# Shaping a nanobody against glyoxalase

A single tryptophan, the only one in this glyoxalase sequence, sits on a strand in a site that mixes greasy helix side chains with polar and charged loops. Here a script makes replacements in a nanobody (VHH) directed at that protein, and each step is compared with the running best. Nothing is measured at the bench: all structures and binding effects are computational predictions.

Target sequence: MKLTSEQVKQTVNQLGAQVLPDEHPAMPQLNSMFGEHTFFVDEMGLKVLEPTASPGADRQSGEVVSLADWGDSDLTRLMAHEPEPTGVIVVFEHVRH

Starting nanobody: QVQLVESGGGLVQAGGSLRLSCAASGSFFFIVQAGWYRQAPGKQRELVAVIKGFRSTKYADSVEGRSTISSDNAKNTVYLQLSSLKPEDTAVYYCNAKLLGYSDIGSTDDYWGQGTQVTVSS

Computed backbone of the complex, before any changes:
């Protein structure tokens, strides 16, 4: 799913991944392949968050879904696979002022 | 075309500290791995530090405990902090970075800077 800037910050903090910027040259192709998403990269590969099985009105959490793994320890190529739910859940805290 | 530009080199006294920076040109790049290498006159280029997967770091034995590598993808910049500098740290320091998906989304591209001189006086 596409995340807000606050949700991106919370996801990065919880996972230690980095977000792929919206302006990155790969974004048109990625969005065409997977639909509009916020994409994350870490030492394991390419990931997204998808809504949890909880009611659709509650968007306070997402499950990490793996889309590609690095094919080597030198991080030279991502090897795509069918989307694989990881069971890792990111819970978003509402920011109060 | 992507260029890496090192900065922060110069002359420093032994026991001092330096922070080297390596910036990738442009605003659309995503650094997945970066490293610092050095070459003293008459020696082979050697690894100083590498960071990959955004948190996994490795250091040469000669700088372990007195160096820190980090990266900032928001700024397309990689840093090397060196402390307790010694005359044997005198070298040209080169940065290296692997950037995601510039020419092919599934691949990384590998780039080198031109180097920055670090000279440590006793």
């Amino acid at each position: 799913m596409k995340l807000t800037s606050e949700q991106v910050k919370q996801t990065v903090n919880q996972l230690g991944a980095q977000v792929l910027p919206d302006e990155h040259p790969a974004m048109p192709q990625l969005n065409s392949m997977f639909g509009e998403h916020t994409f994350f990269v870490d030492e394991m590969g390419l990931k997204v968050l998808e809504p949890t099985a909880s009611p659709g009105a509650d968007r306070q959490s997402g499950e990490v879904v793996s889309l590609a793994d690095w094919g080597d320890s030198d991080l030279t190529r991502l090897m795509a696979h069918e989307p694989e739910p990881t069971g890792v859940i990111v819970v978003f805290e509402h920011v109060r002022h | 075309q992507v260029q890496l530009v090192e900065s922060g080199g110069g002359l420093v006294q032994a026991g001092g500290s330096l922070r080297l920076s390596c910036a990738a040109s442009g605003s659309f790049f995503f650094i997945v791995q970066a490293g610092w290498y050095r070459q003293a006159p008459g020696k082979q280029r050697e690894l100083v530090a590498v960071i990959k997967g955004f948190r996994s770091t490795k250091y040469a034995d000669s700088v372990e405990g007195r160096s820190t590598i980090s990266s900032d993808n928001a700024k397309n910049t990689v840093y090397l902090q060196l402390s307790s500098l010694k005359p044997e740290d005198t070298a040209v320091y080169y940065c290296n970075a692997k950037l995601l998906g510039y020419s092919d989304i599934g691949s990384t591209d590998d780039y080198w800077g031109q180097g920055t001189q670090v000279t440590v006086s006793s």

Residues are numbered sequentially along each chain, without an antibody numbering scheme. Every replacement is in the nanobody.

## 1. What does threonine 108 to arginine do?

This CDR3 replacement underperforms in silico. Neither it nor the starting design settles into a reliable pose, so contacts cannot explain the difference. The start remains the running best.

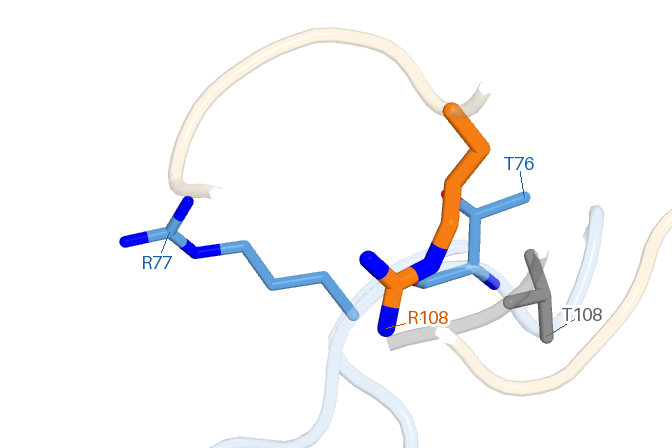
Threonine 108 to arginine near target Thr76 and Arg77, with the old binder laid onto the new pose, the old side chain gray, the new one orange and target residues blue. Here and below, any dashes link polar atoms that lie close in one sampled model; the text goes by what most predictions agree on, which may be fewer bonds.

## 2. What about phenylalanine 54 to glutamine?

The predicted effect is positive. The nanobody now takes a definite pose, with Gln54 of CDR2 resting against target Gln18. An amide plausibly suits this polar loop better than an aromatic ring does. Gln54 is carried forward.

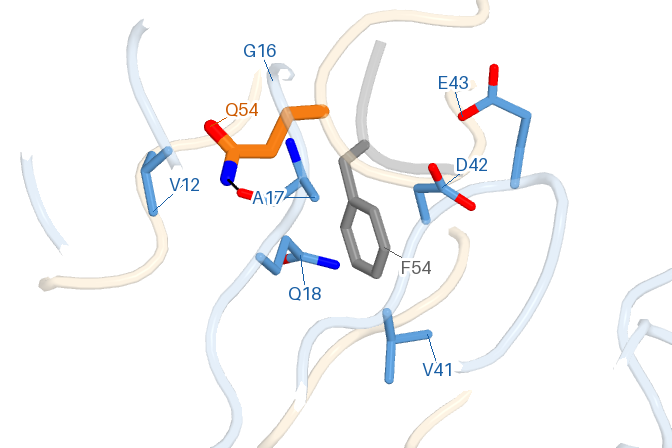
Phenylalanine 54 to glutamine, with target Gly16, Ala17, Gln18 and Glu43.

## 3. How does glycine 106 to glutamine fare?

Predicted binding is weaker, so Gly106 stays. Both versions of this CDR3 residue form a main-chain hydrogen bond with target Leu78. The longer side chain adds no contact, and the reason for its cost is unclear.

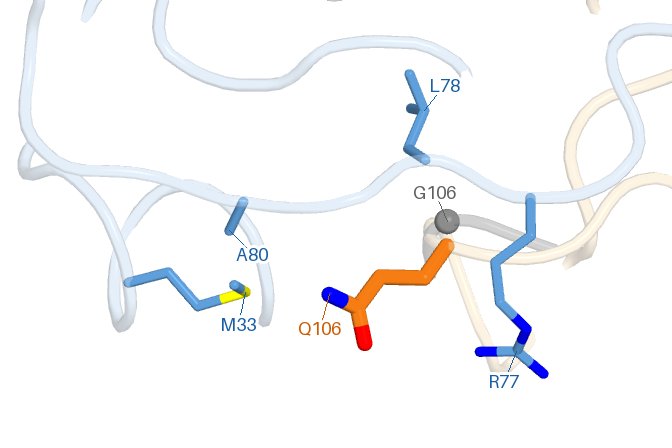
Glycine 106 to glutamine, with target Met33, Arg77 and Leu78.

## 4. What comes of phenylalanine 30 to asparagine, isoleucine 31 to valine and glycine 106 to asparagine?

The trio is expected to reduce affinity and is dropped. In the running best, Phe30 of CDR1 lies across target Gln18, Val19, Leu20, Pro21 and Val41, while Ile31 and Gly106 make backbone hydrogen bonds to target Gln18 and Leu78. The variant has no dependable pose. Taking a ring off that largely hydrophobic patch could be costly, but the three effects cannot be separated.

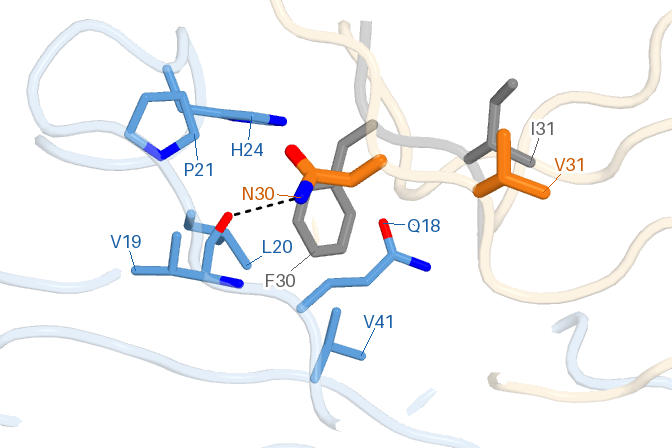
Phenylalanine 30 to asparagine and isoleucine 31 to valine, with target Gln18 through Pro21 and Val41.

## 5. What happens with glycine 106 to serine?

Predicted binding is about the same, and the running best stands. Serine keeps the backbone bond to target Leu78. Nearby, the binder's Asp104 and Ser107 lose their salt bridge and hydrogen bond to target Arg77, and its Ile105 leaves target Gln29, all at little apparent cost.

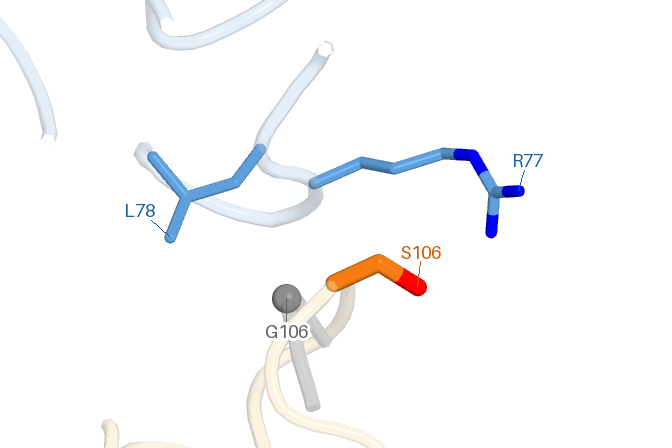
Glycine 106 to serine, with target Arg77 and Leu78.

## 6. And isoleucine 105 to glutamine?

It underperforms badly in silico and is discarded. Ile105 in CDR3 nestles against Ala26, Gln29 and Leu30 on a target helix, whereas the glutamine variant cannot be placed with confidence. This surface probably needs a nonpolar partner, since burying an amide means stripping away its water.

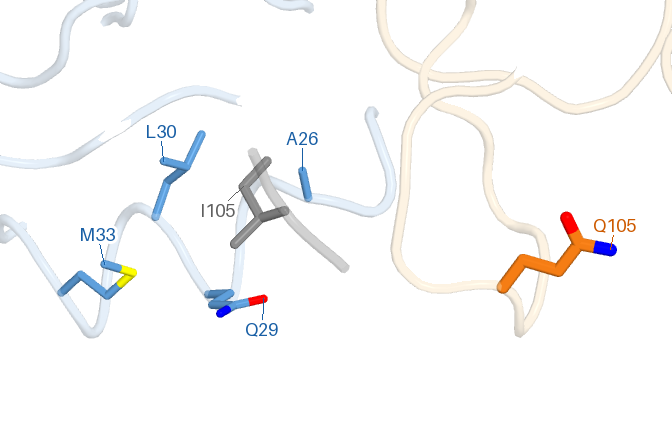
Isoleucine 105 to glutamine near target Ala26, Gln29, Leu30 and Met33, with the variant laid onto the earlier design's pose.

## 7. What follows from phenylalanine 30 to isoleucine, glutamine 33 to proline and arginine 55 to methionine?

The predicted effect is strongly negative, and none is kept. Beforehand, Phe30 covers its patch, Gln33 of CDR1 grazes target Ser73, Asp74 and Leu75, and Arg55 of CDR2 leans on target Gly16. Afterward, the pose is uncertain. Isoleucine covers less area than a ring and proline constrains the backbone, but no single replacement can be blamed.

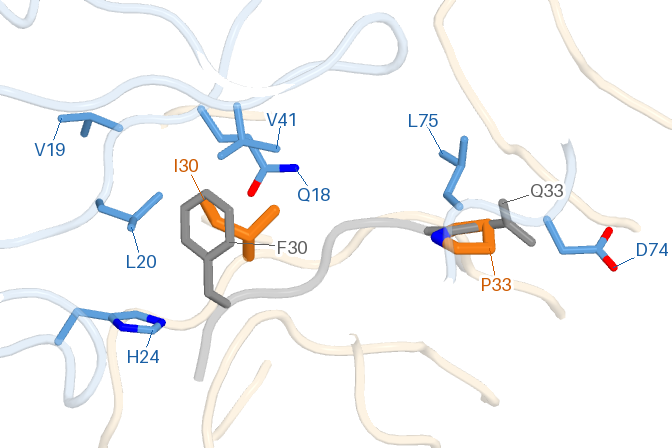
Phenylalanine 30 to isoleucine and glutamine 33 to proline, with target Val19, Leu20, Val41, Asp74 and Leu75.

## 8. How about glutamine 33 to leucine, glycine 53 to lysine and glycine 106 to isoleucine?

Predicted binding is much weaker, so the set is left behind. Gln33's light contacts, Gly53's brush with target Gln18 and Glu43, and Gly106's backbone bond give way to an unresolved pose. Two glycines acquire bulky side chains at once, which may crowd or stiffen their loops, though neither is tested alone.

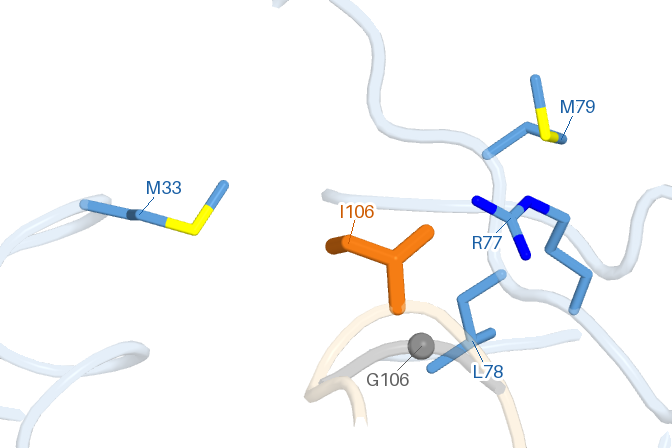
Glycine 106 to isoleucine, with target Met33, Arg77, Leu78 and Met79.

## 9. What is the effect of glutamine 33 to asparagine?

This replacement is expected to reduce affinity sharply, and Gln33 stays. Shortening the side chain by one carbon leaves no trustworthy pose. Reach may matter here, but glutamine's faint contact with target Ser73 through Leu75 hardly explains so large a drop.

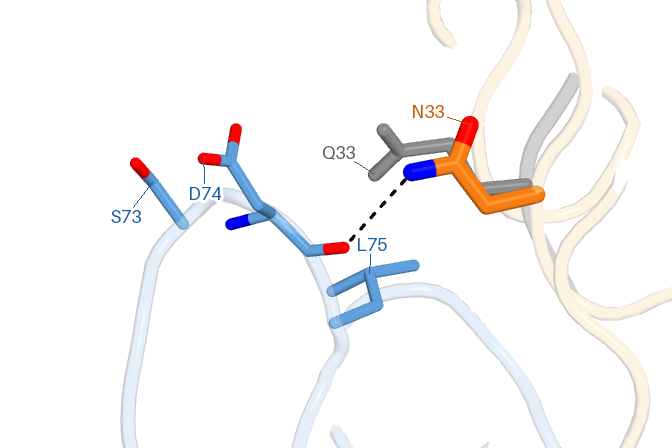
Glutamine 33 to asparagine, with target Ser73, Asp74 and Leu75.

## 10. Where does lysine 52 to leucine lead?

The predicted effect is heavily negative, and the running best is unchanged. Lys52 in CDR2 donates a hydrogen bond to the backbone of target Ser73 and lies against target Leu75. Leucine has no side-chain donor and no charge, which may be why the pose becomes unreliable.

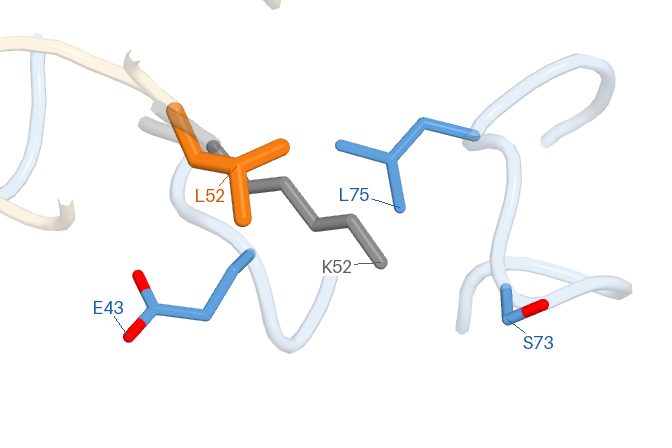
Lysine 52 to leucine, with target Glu43, Ser73 and Leu75.

## 11. What does tyrosine 102 to glutamate bring?

It outperforms the running best in silico and takes its place. Both side chains at this CDR3 position sit against target Pro25, so an aromatic ring seems unnecessary. The contacts do not reveal why glutamate is preferred.

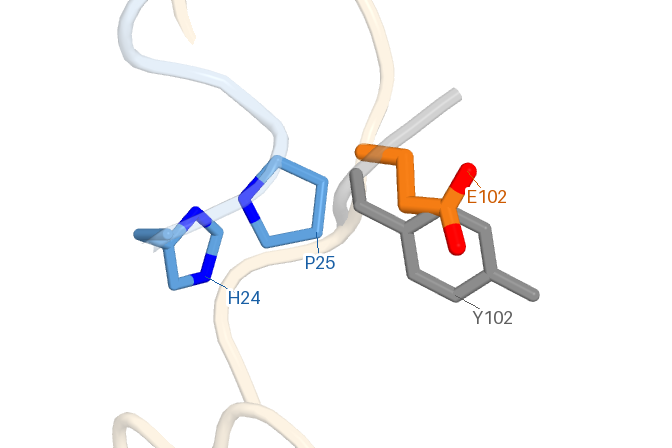
Tyrosine 102 to glutamate, with target His24 and Pro25.

## 12. What about lysine 52 to glutamine?

Predicted binding is weaker, and Lys52 is retained. Glutamine preserves both the bond to target Ser73 and the packing with target Leu75. Since both neutral replacements lose ground, the positive charge may matter here, near the target's acidic Glu43 and Asp74.

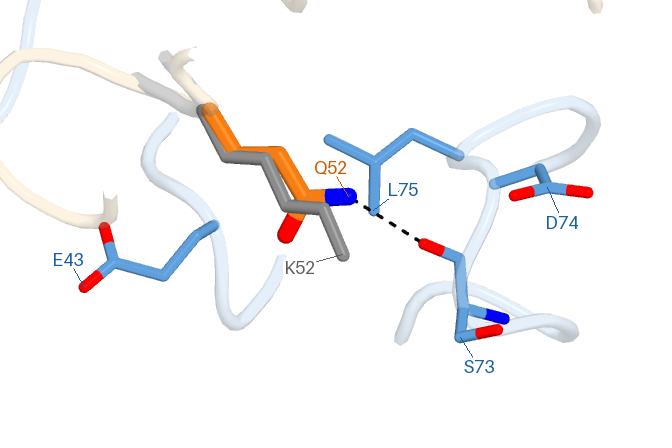
Lysine 52 to glutamine, with target Glu43, Ser73, Asp74 and Leu75.

## 13. How does glutamine 33 to arginine turn out?

Arginine is expected to enhance affinity and joins the running best. Where glutamine only skimmed the target loop, Arg33 presses against Asp74 and Leu75 and forms a salt bridge with Asp74. Length and charge probably both help, consistent with the shorter asparagine's poor showing. Elsewhere, the binder's Val32 meets target Leu75, and its Gln54 gains a hydrogen bond to the backbone of target Ala17.

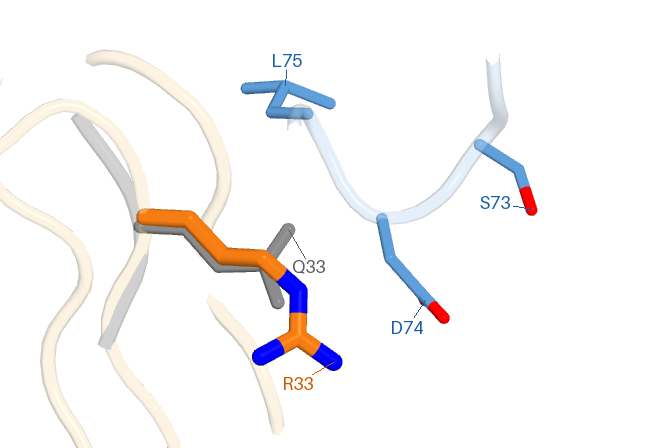
Glutamine 33 to arginine, with target Ser73, Asp74 and Leu75.

## 14. What happens with serine 103 to threonine?

The predicted effect is essentially neutral, so Ser103 stays. Either residue at this CDR3 position makes only glancing contact with target Gln29, apparently leaving the extra methyl group little to do.

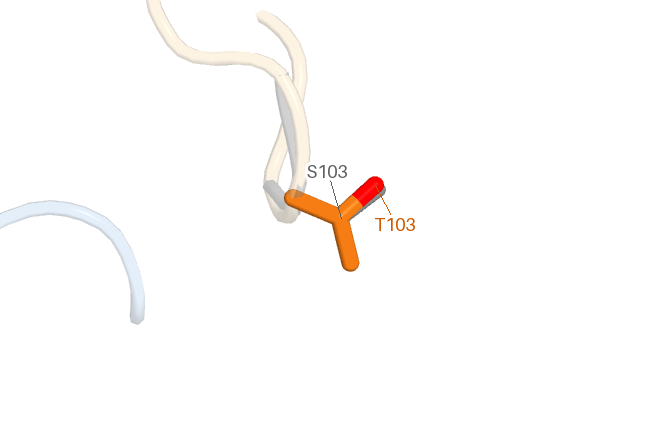
Serine 103 to threonine, with no target residue close enough to be drawn.

## 15. And arginine 55 to glutamine?

The variant underperforms in silico and is set aside. Arg55 rests on target Gly16, which glutamine scarcely reaches. The shorter side chain may account for this, although the loss of charge could also contribute.

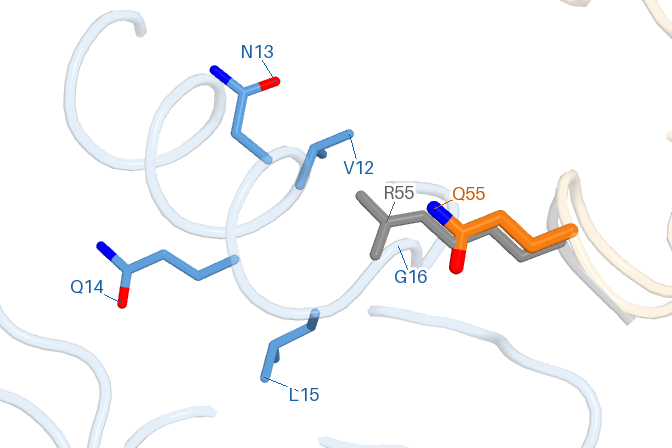
Arginine 55 to glutamine, with target Val12 through Gly16.

## 16. What comes of phenylalanine 29 to serine, isoleucine 105 to phenylalanine and glycine 106 to serine?

Predicted binding is much stronger, and all three are kept. Position 29 in CDR1 has no consistent target contact before or after. Phe105 gives up isoleucine's contact with target Ala26, keeps Gln29 and Leu30, extends to Met33, Phe34 and Leu78, and adds a backbone hydrogen bond to Gln29. Ser106 retains the main-chain bond with target Leu78 and now packs against it too.

The binder's Phe28 gains packing and a backbone bond with target His24, and its Asp104 bonds to target Gln29. The links from Asp104 and Ser107 to target Arg77 disappear, as does Val32's contact with target Leu75.

Fuller coverage of a hydrophobic patch by Phe105 is an attractive explanation, especially as Ser106 alone changed little earlier. Still, no variant isolates Phe105 or Ser29, so the gain belongs to the group.

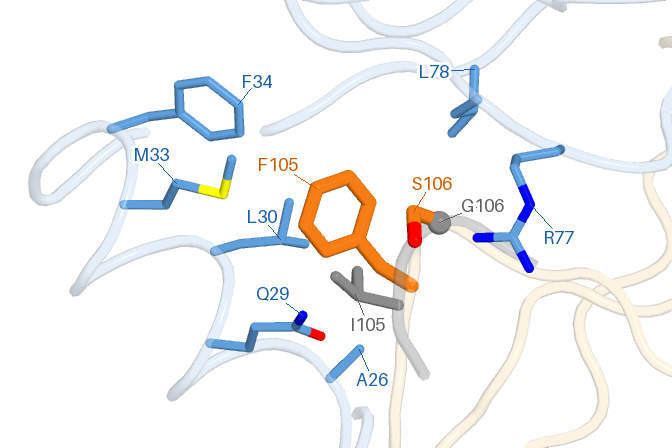
Isoleucine 105 to phenylalanine and glycine 106 to serine, with target Gln29, Leu30, Met33, Phe34 and Leu78.

## What does this target want from a binder?

The best design overall carries Ser29, Arg33, Gln54, Glu102, Phe105 and Ser106. It far outperforms the start in silico and has a confidently modelled interface.

Final nanobody: QVQLVESGGGLVQAGGSLRLSCAASGSFSFIVRAGWYRQAPGKQRELVAVIKGQRSTKYADSVEGRSTISSDNAKNTVYLQLSSLKPEDTAVYYCNAKLLGESDFSSTDDYWGQGTQVTVSS

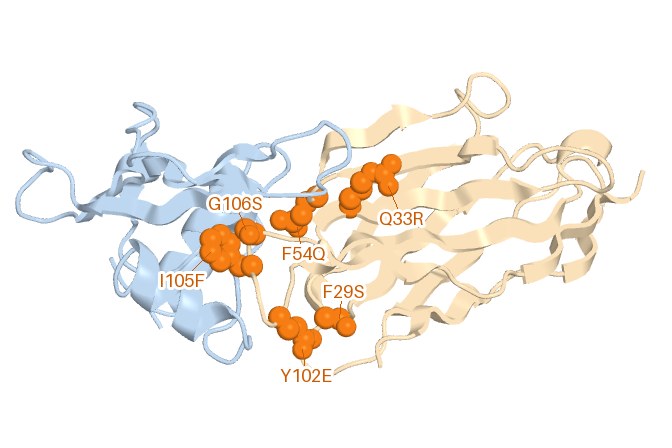
The final complex, with the target pale blue, the binder pale orange and side chains that differ from the start as orange spheres.

The predictions favor two hydrophobic anchors: binder Phe30 on target Val19, Leu20, Pro21 and Val41, and a large nonpolar residue at binder position 105 against target Leu30, Met33, Phe34 and Leu78. Phe30 was only replaced alongside other residues, so its case is less direct. The target's lone tryptophan, Trp70, is met by binder Val32 and Thr108.

Facing the target's Ser73 to Leu75 loop, they favor long, positive side chains, namely Arg33 and Lys52. They also prefer Gln54 beside target Gly16 to Gln18, arginine over glutamine at binder position 55, and glutamate over tyrosine at 102. Binder residues 106 and 108 pair backbone to backbone with target Leu78 and Thr76, and a small residue appears to suit 106.

The choices to avoid in the binder, on these predictions, are glutamine at 105 or 106, asparagine at 33, and loss of the positive charge at 52.